Side-chain chemistry at a nanobody interface with a DUF3828 protein

A surface rich in amides, hydroxyls and charges is hard to bind, because each polar group that is covered gives up water and needs a partner in return. The site considered here, on a DUF3828 domain-containing protein from Enterobacterales, poses this problem across a helical face and a neighbouring strand. The binder is a nanobody of 120 residues. All structures and binding effects described here are computed, and none has been measured.

Target sequence: MRRLFLIAMIFTPLAHAEITAQQQAVKFYNWYIQQAADLKNPLASPNLSRYVESNTYSSLMKAYKADEIDVDYFTKVQNFDDKDWLQHISADKVITDPVCTNVYMTFGQADKKHVSTCFVKEKGEWKIRSVTDIQ

Starting nanobody sequence: QVQLQESGGGLVQPGGSLRLSCAASGSIGIINIMGWYRQAPGKQREQVATILSGGSAEYADSVKGRFTISRDNAKNTVYLQMNSLKPEDTAVYYCNAFGVTPSREVLNSWGQGTQVTVSS

Modelled complex:
């Protein structure tokens, strides 16, 4: 039993597989929405900068400190049902253009919200450059 | 805990076809992304094809037009139809499932792999 676990950990492909933009999107939004469900402010978390392209991050932090954010930058809503959204985060499609790898996301089941999250590579990692509201 | 069970590998002549299947079982939360990767001896693992829960698929350039990925969300199963197989398609093929566990942790599970050998 312990030998099988050690072999599996040594040979798991996870250590050598590069994260895709859609995988990063799923990982980010599950973390981001969980922060809100835990009554935490993800904009105050140092972890945010790991997901957001550096120029976008700087601009967002400037707007945040100036109290100039009217809707959430990443979800494009003011409010959401965190229990419904945590059960229903989906990446629906990926469309690559010359600027972005765009991951189309849907949140919730009963009252769905759609966004397109633009990913670019920065220092070898997929980072969010922008988010577009999609009805 | 999610287990991925691959099947459908084997030995085939050039120009032949194989269909790979991979079923996920166990404590499945949400599987957003399923895919097939392959690794030939002495080479790094490469993405072959991935598919989102909505059906949008991406393919490596080397397999476009020859391979088709599909999934059955109700069965948590992904398929790879491989047509017009070439010797350079010889590799171990790995299934991947990415998403969220019931406890809200990242799900990134890999199968044990199935050998595909294309040989004249």
């Amino acid at each position: 039993m312990r030998r099988l676990f050690l072999i599996a950990m040594i040979f798991t492909p996870l250590a050598h597989a590069e994260i895709t933009a859609q995988q990063q999107a799923v990982k980010f939004y599950n973390w981001y929405i969980q922060q809100a469900a835990d009554l935490k402010n993800p904009l105050a978390s140092p972890n945010l900068s790991r997901y957001v392209e550096s120029n976008t991050y700087s601009s967002l932090m400037k707007a945040y400190k100036a109290d100039e954010i009217d809707v959430d930058y990443f979800t494009k809503v003011q409010n959401f049902d965190d229990k419904d959204w945590l059960q229903h985060i989906s990446a629906d499609k990926v469309i690559t253009d010359p600027v972005c790898t765009n991951v189309y996301m849907t949140f919730g089941q009963a009252d769905k919200k759609h966004v397109s999250t633009c990913f670019v590579k920065e220092k070898g990692e997929w980072k969010i450059r922008s988010v577009t509201d999609i009805q | 805990q999610v287990q991925l069970q691959e099947s459908g590998g084997g030995l085939v002549q050039p120009g032949g076809s194989l269909r790979l299947s991979c079923a996920a079982s166990g404590s499945i939360g949400i599987i957003n992304i399923m895919g097939w990767y392959r690794q030939a001896p002495g080479k790094q693992r490469e993405q072959v094809a991935t598919i989102l829960s909505g059906g949008s698929a991406e393919y490596a350039d080397s397999v476009k037009g020859r391979f088709t990925i599909s999934r059955d969300n109700a069965k948590n199963t992904v398929y790879l139809q491989m047509n017009s197989l070439k010797p350079e398609d010889t590799a171990v093929y790995y299934c991947n499932a990415f998403g969220v566990t019931p406890s809200r942790e990242v799900l990134n599970s890999w199968g044990q792999g199935t050998q595909v050998t294309v040989s004249s």

Residues are numbered sequentially along each chain, without an antibody numbering scheme. Mutations are always in the nanobody, and each variant is compared with its parent, the best design up to that point.

The first variant combines R104M and N108F, both in CDR3. In the parent, Arg104 hydrogen-bonds to the target's Asn30, Gln34 and Leu86 backbone, while Asn108 has no stable contact. Predicted binding strength is far lower than the parent's, and no reliable binding mode emerges. Methionine cannot reproduce arginine's hydrogen bonds, but the phenylalanine may also be responsible.

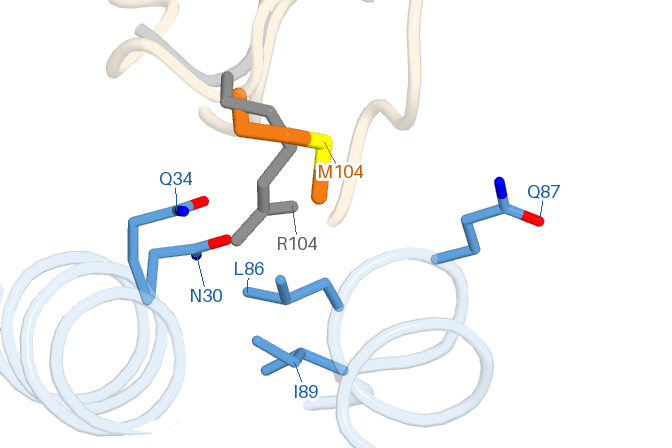
R104M near the target's Asn30, Gln34 and Leu86, with the old side chain gray, the new one orange and target residues blue. The close-ups each come from a single predicted structure, whose polar contacts are dashed; the text counts only contacts that most of the models share.

The next variant pairs I33F in CDR1 with G54N in CDR2. Ile33 rests against the target's Gln22 and Gln23, and Gly54 has no lasting contact. With both in place, modelled binding falls steeply and the nanobody's placement becomes uncertain. Both mutations add bulk, so crowding at either position is plausible.

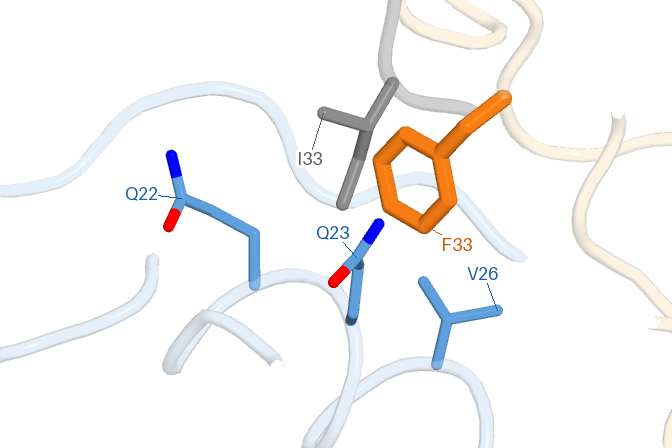
I33F beside the target's Gln22, Gln23 and Val26.

L52S and A57T both lie in CDR2. Leu52 lies across the target's Gln22, Ala91, Asp92 and Lys93, whereas Ala57 makes no steady contact. The calculation indicates a large gain in affinity, and this variant becomes the parent. Ser52 hydrogen-bonds to the target's Ser90 and Asp92, while Thr57 has no steady partner. The nanobody's Asn32, Thr50 and Gly54 backbone gain bonds to Asn30, Gln22 and Ser90, respectively, although Ser56, Glu58 and Arg104 each lose a contact. A small hydroxyl probably suits the polar strand better than leucine does, but the two mutations are not tested separately.

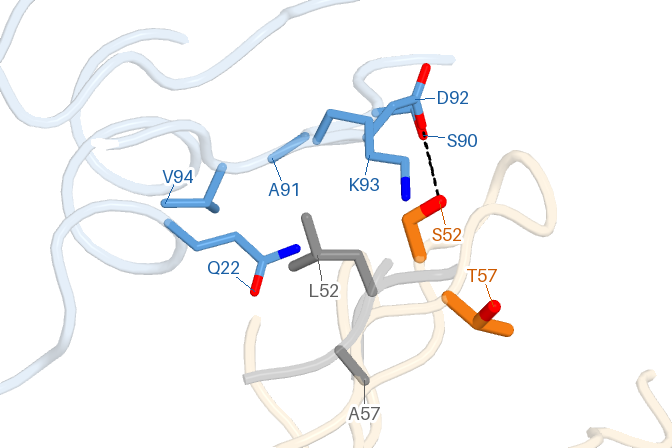
L52S and A57T by the target's Gln22 and the strand from Ser90 to Val94.

S53D replaces a CDR2 serine that hydrogen-bonds to the backbone of the target's Ile89. Binding is predicted to be weaker than in the parent. Asp53 only grazes Ile89 and Ser90, and the bonds from the nanobody's Ser52 to Asp92 and from its Gly54 to Ser90 disappear. An unpartnered carboxylate may unsettle the loop.

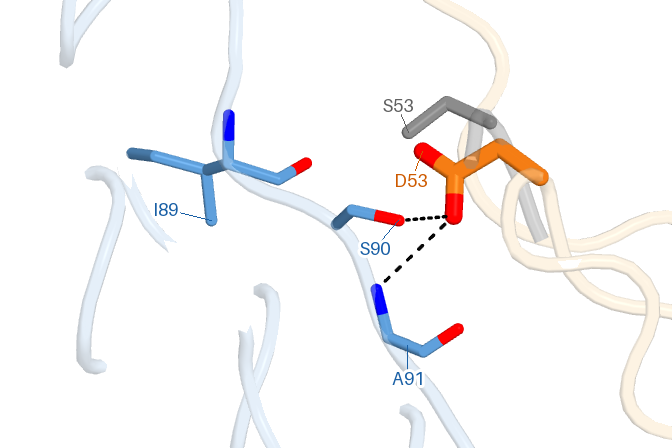
S53D next to the target's Ile89, Ser90 and Ala91.

N32W and R104E alter CDR1 and CDR3 together. Asn32 touches the target's Val26 and bonds to Asn30 and the Ile89 backbone, while Arg104 bonds to Asn30 and Gln34. With this pair, computed binding drops sharply. Trp32 lies against Val26, Lys27 and Asn30 without hydrogen bonding, and Glu104 scarcely reaches Gln34. In CDR2, Ser56 gains a bond to the target's Asp92, but Ser52 and Gly54 each lose one. The added nonpolar contact apparently fails to repay the lost polar interactions.

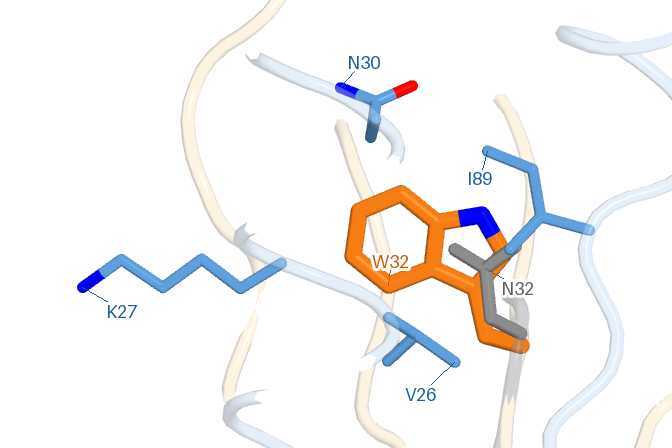
N32W among the target's Val26, Lys27, Asn30 and Ile89.

N108L changes a CDR3 residue that only brushes the target's Ile19. Predicted affinity is much reduced, and the model finds no dependable arrangement of the complex. The contacts do not explain this, although Asn108 might support the shape of its loop. The result also cautions against blaming R104M alone in the first variant.

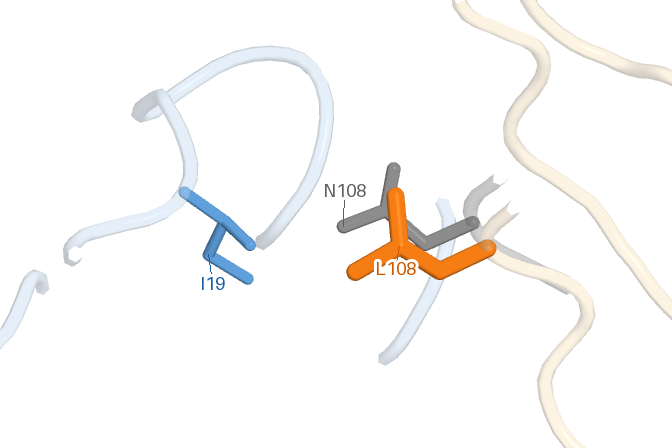
N108L near the target's Ile19.

I30Y and S52A follow. Ile30, in CDR1, packs against the target's Gln87, and Ser52 bonds to Ser90 and Asp92. Modelled binding strength is far below the parent's, with no well-defined complex. Losing the serine hydroxyl is a plausible cause, although the larger tyrosine could contribute.

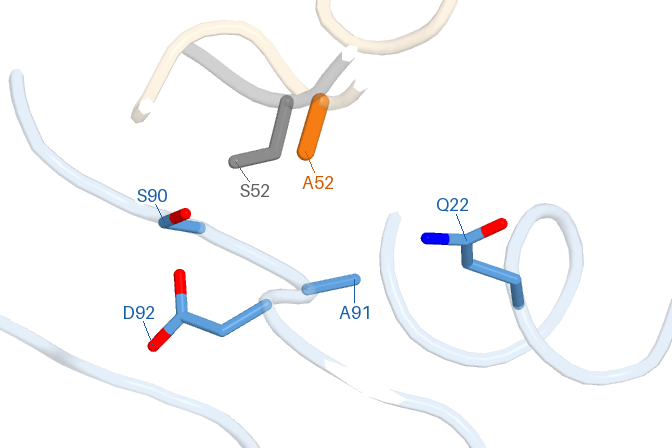
S52A by the target's Gln22, Ser90, Ala91 and Asp92.

T50V exchanges a hydroxyl for a methyl group in CDR2, where Thr50 hydrogen-bonds to the target's Gln22. With valine in place, predicted binding falls markedly. Val50 makes only marginal contact with Gln22, and the nanobody's Gly54 loses its backbone bond to Ser90. Since threonine and valine are nearly the same shape, the hydroxyl itself appears to matter.

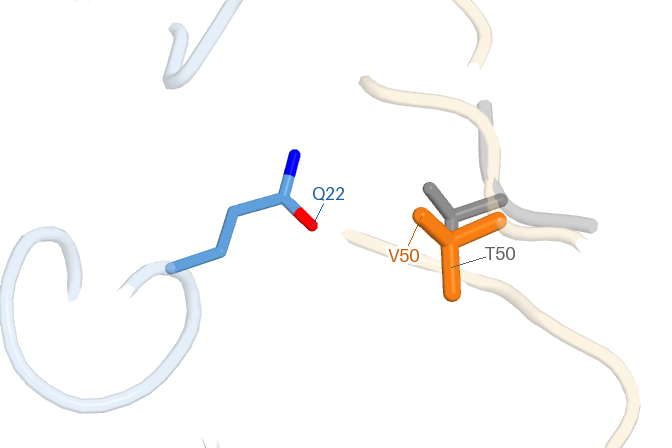
T50V opposite the target's Gln22.

S52H and R104Y replace the serine bonded to the target's Ser90 and Asp92 and the arginine bonded to Asn30 and Gln34. The calculation points to a large loss of affinity and leaves the orientation unresolved. Both new rings can form hydrogen bonds, but histidine may be too large for its place, or tyrosine may lack arginine's flexible reach.

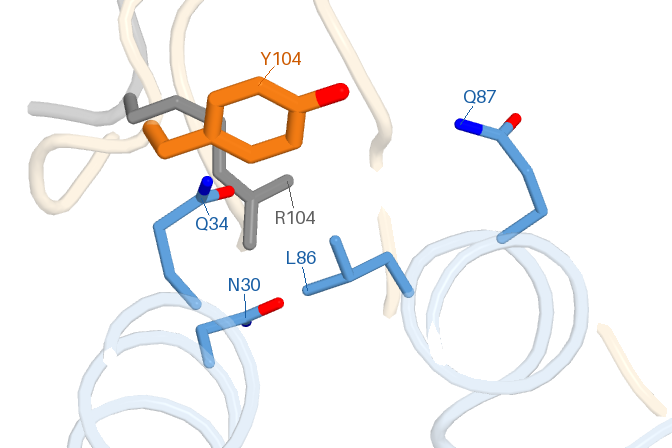
R104Y, overlaid on the parent's pose, with the target's Asn30, Gln34, Leu86 and Gln87.

N32L is then combined with T50V. Asn32 bonds to the target's Asn30 and Ile89 backbone, and Thr50 to Gln22. Predicted binding is far weaker than the parent's, and no trustworthy structure results. Neither replacement side chain can hydrogen-bond, but T50V is damaging by itself, so the effect of Leu32 remains unknown.

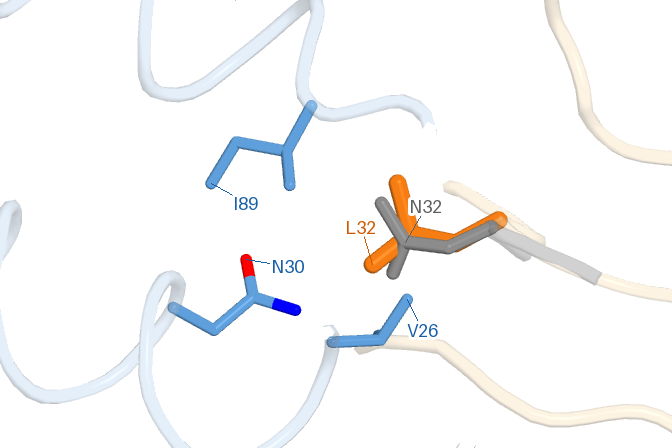
N32L, overlaid on the parent's pose, with the target's Val26, Asn30 and Ile89.

G54S and E58D act on CDR2, where the Gly54 backbone bonds to the target's Ser90 and Glu58 bonds to the backbone of Val94. With these in place, modelled binding rises, and the variant becomes the parent. Ser54 bonds to both Ser90 and Asp92, the nanobody's Ser56 gains a bond to the Asp92 backbone, and the shorter Asp58 only skims Val94. The extra hydroxyl plausibly extends the network along the strand, although E58D may share the credit.

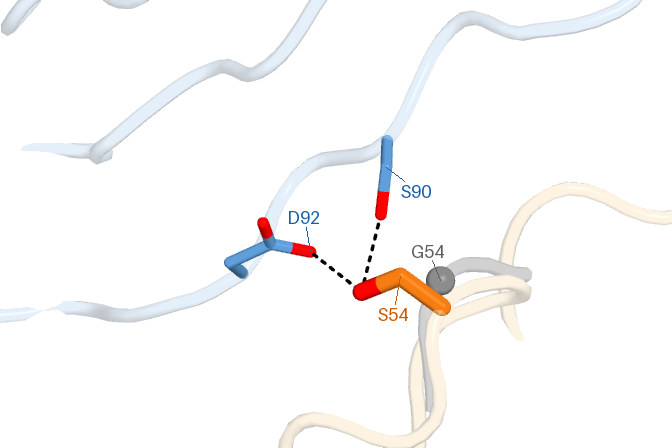
G54S beside the target's Ser90 and Asp92.

S53L replaces a serine that by now has only glancing contact with the target's Ile89 and Ser90. Computed affinity improves, and this variant is the new parent. Leu53 packs against the target's His88. The nanobody's Ser54 and Asp58 gain bonds to Ser90 and the Val94 backbone, while Arg104 loses its bond to the Asn30 backbone. The histidine ring seems to offer a surface for nonpolar packing, which would also fit the poorer result with aspartate in an earlier parent.

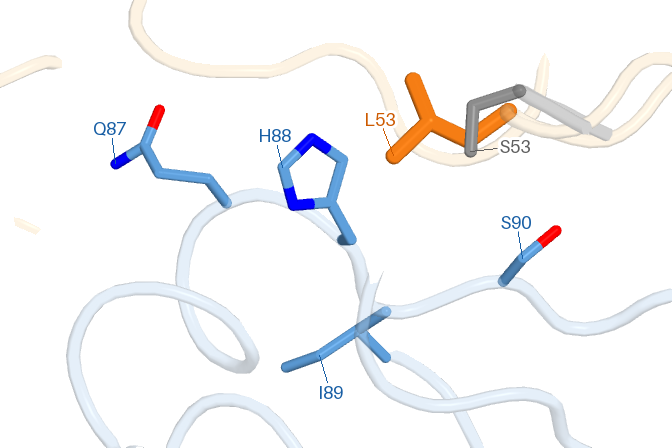
S53L by the target's Gln87, His88, Ile89 and Ser90.

S54T adds a methyl group to the serine that bonds to the target's Ser90 and Asp92. Predicted binding strength is about level with the parent's, and serine is retained. Thr54 keeps the backbone bond to Ser90 and the bond to Asp92, trading the other Ser90 bond for packing against Asp92. The nanobody's Leu53 and Arg104 each gain a hydrogen bond. Either small hydroxyl residue appears to serve here.

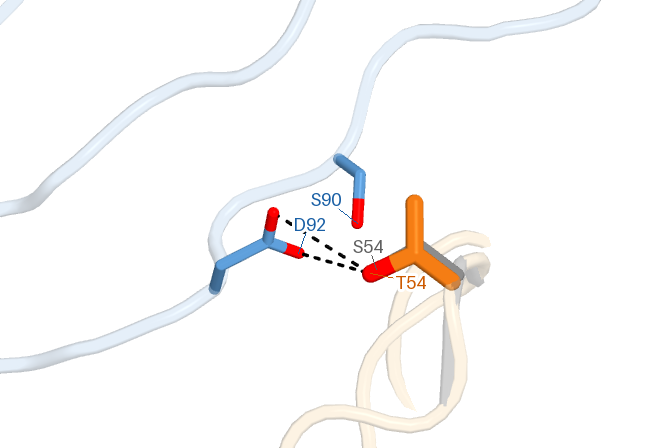
S54T with the target's Ser90 and Asp92.

L53F and S56R enlarge two CDR2 residues. Leu53 rests on the target's His88, and Ser56 lies against Asp92 and bonds to its backbone. With both mutations, modelled binding falls greatly and the complex cannot be placed with confidence. Arginine might in principle pair with aspartate, but either larger side chain could disrupt this close-fitting loop.

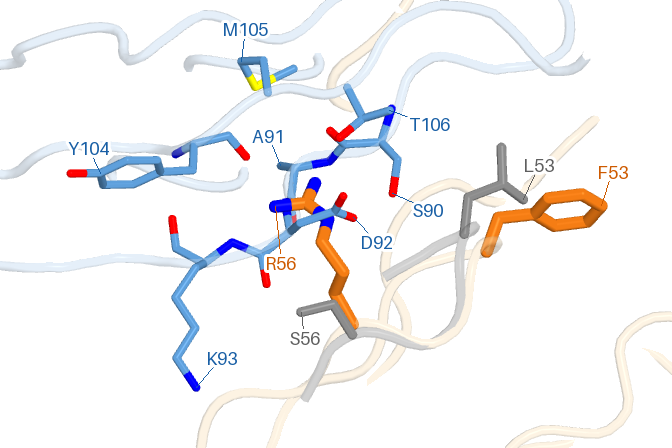
L53F and S56R, overlaid on the parent's pose, with the target's Ser90 to Lys93 and its Tyr104, Met105 and Thr106.

I33N is paired with N108L. Ile33 packs against the target's Gln22, Gln23 and Val26, while Asn108 lightly touches Ile19. The calculation shows a severe loss of affinity and no settled binding geometry. Asparagine would give up hydrophobic contact, but N108L alone was already harmful in an earlier parent, so the cost of I33N cannot be assigned.

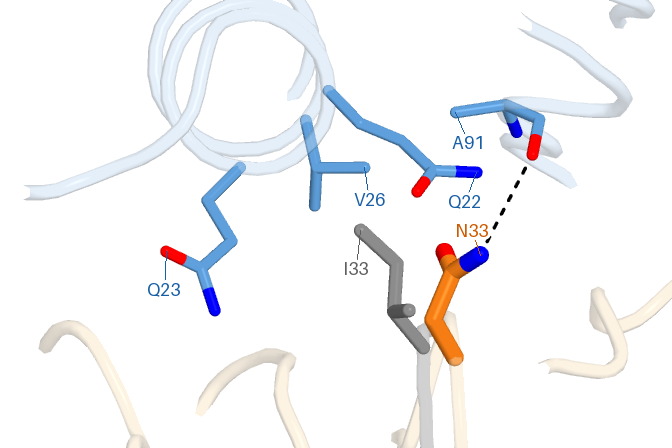
I33N near the target's Gln22, Gln23, Val26 and Ala91.

The best design overall is the S53L variant, which carries L52S, S53L, G54S, A57T and E58D, all in CDR2. Its interface is modelled with confidence, and it is predicted to bind far better than the starting nanobody. In this model, its Asp58 also forms a salt bridge with the target's Lys93, to which the Thr57 backbone hydrogen-bonds.

Final nanobody sequence: QVQLQESGGGLVQPGGSLRLSCAASGSIGIINIMGWYRQAPGKQREQVATISLSGSTDYADSVKGRFTISRDNAKNTVYLQMNSLKPEDTAVYYCNAFGVTPSREVLNSWGQGTQVTVSS

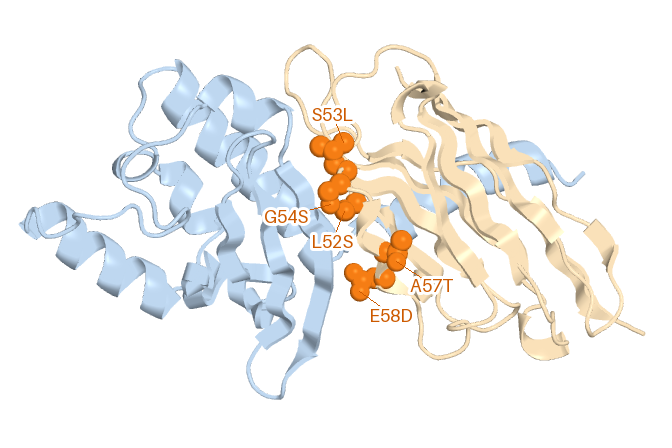
The final complex, with the target pale blue, the nanobody pale orange and the side chains that differ from the start as orange spheres.

The predictions favor a binder that meets the target's strand with small hydroxyl groups: serine at nanobody position 52 and serine or threonine at 54 for Ser90 and Asp92, with Ser56 alongside. They also favor Thr50 opposite the target's Gln22 and leucine at 53 against His88. On the helical face, the best model keeps the nanobody's Asn32 and Arg104 as partners for Asn30 and, in the arginine's case, Gln34. Its Ile33, Phe98, Val100 and Val106 supply nonpolar packing from Gln22 to Asn30, and Ile30 covers Gln87. The evidence for these residues is weaker, since none was mutated alone.

The clearest things to avoid in the nanobody are removal of the Thr50 hydroxyl, aspartate at 53 and leucine in place of the seemingly peripheral Asn108. Every variant that introduces an aromatic ring is also predicted to bind much worse, though always in company with a second mutation.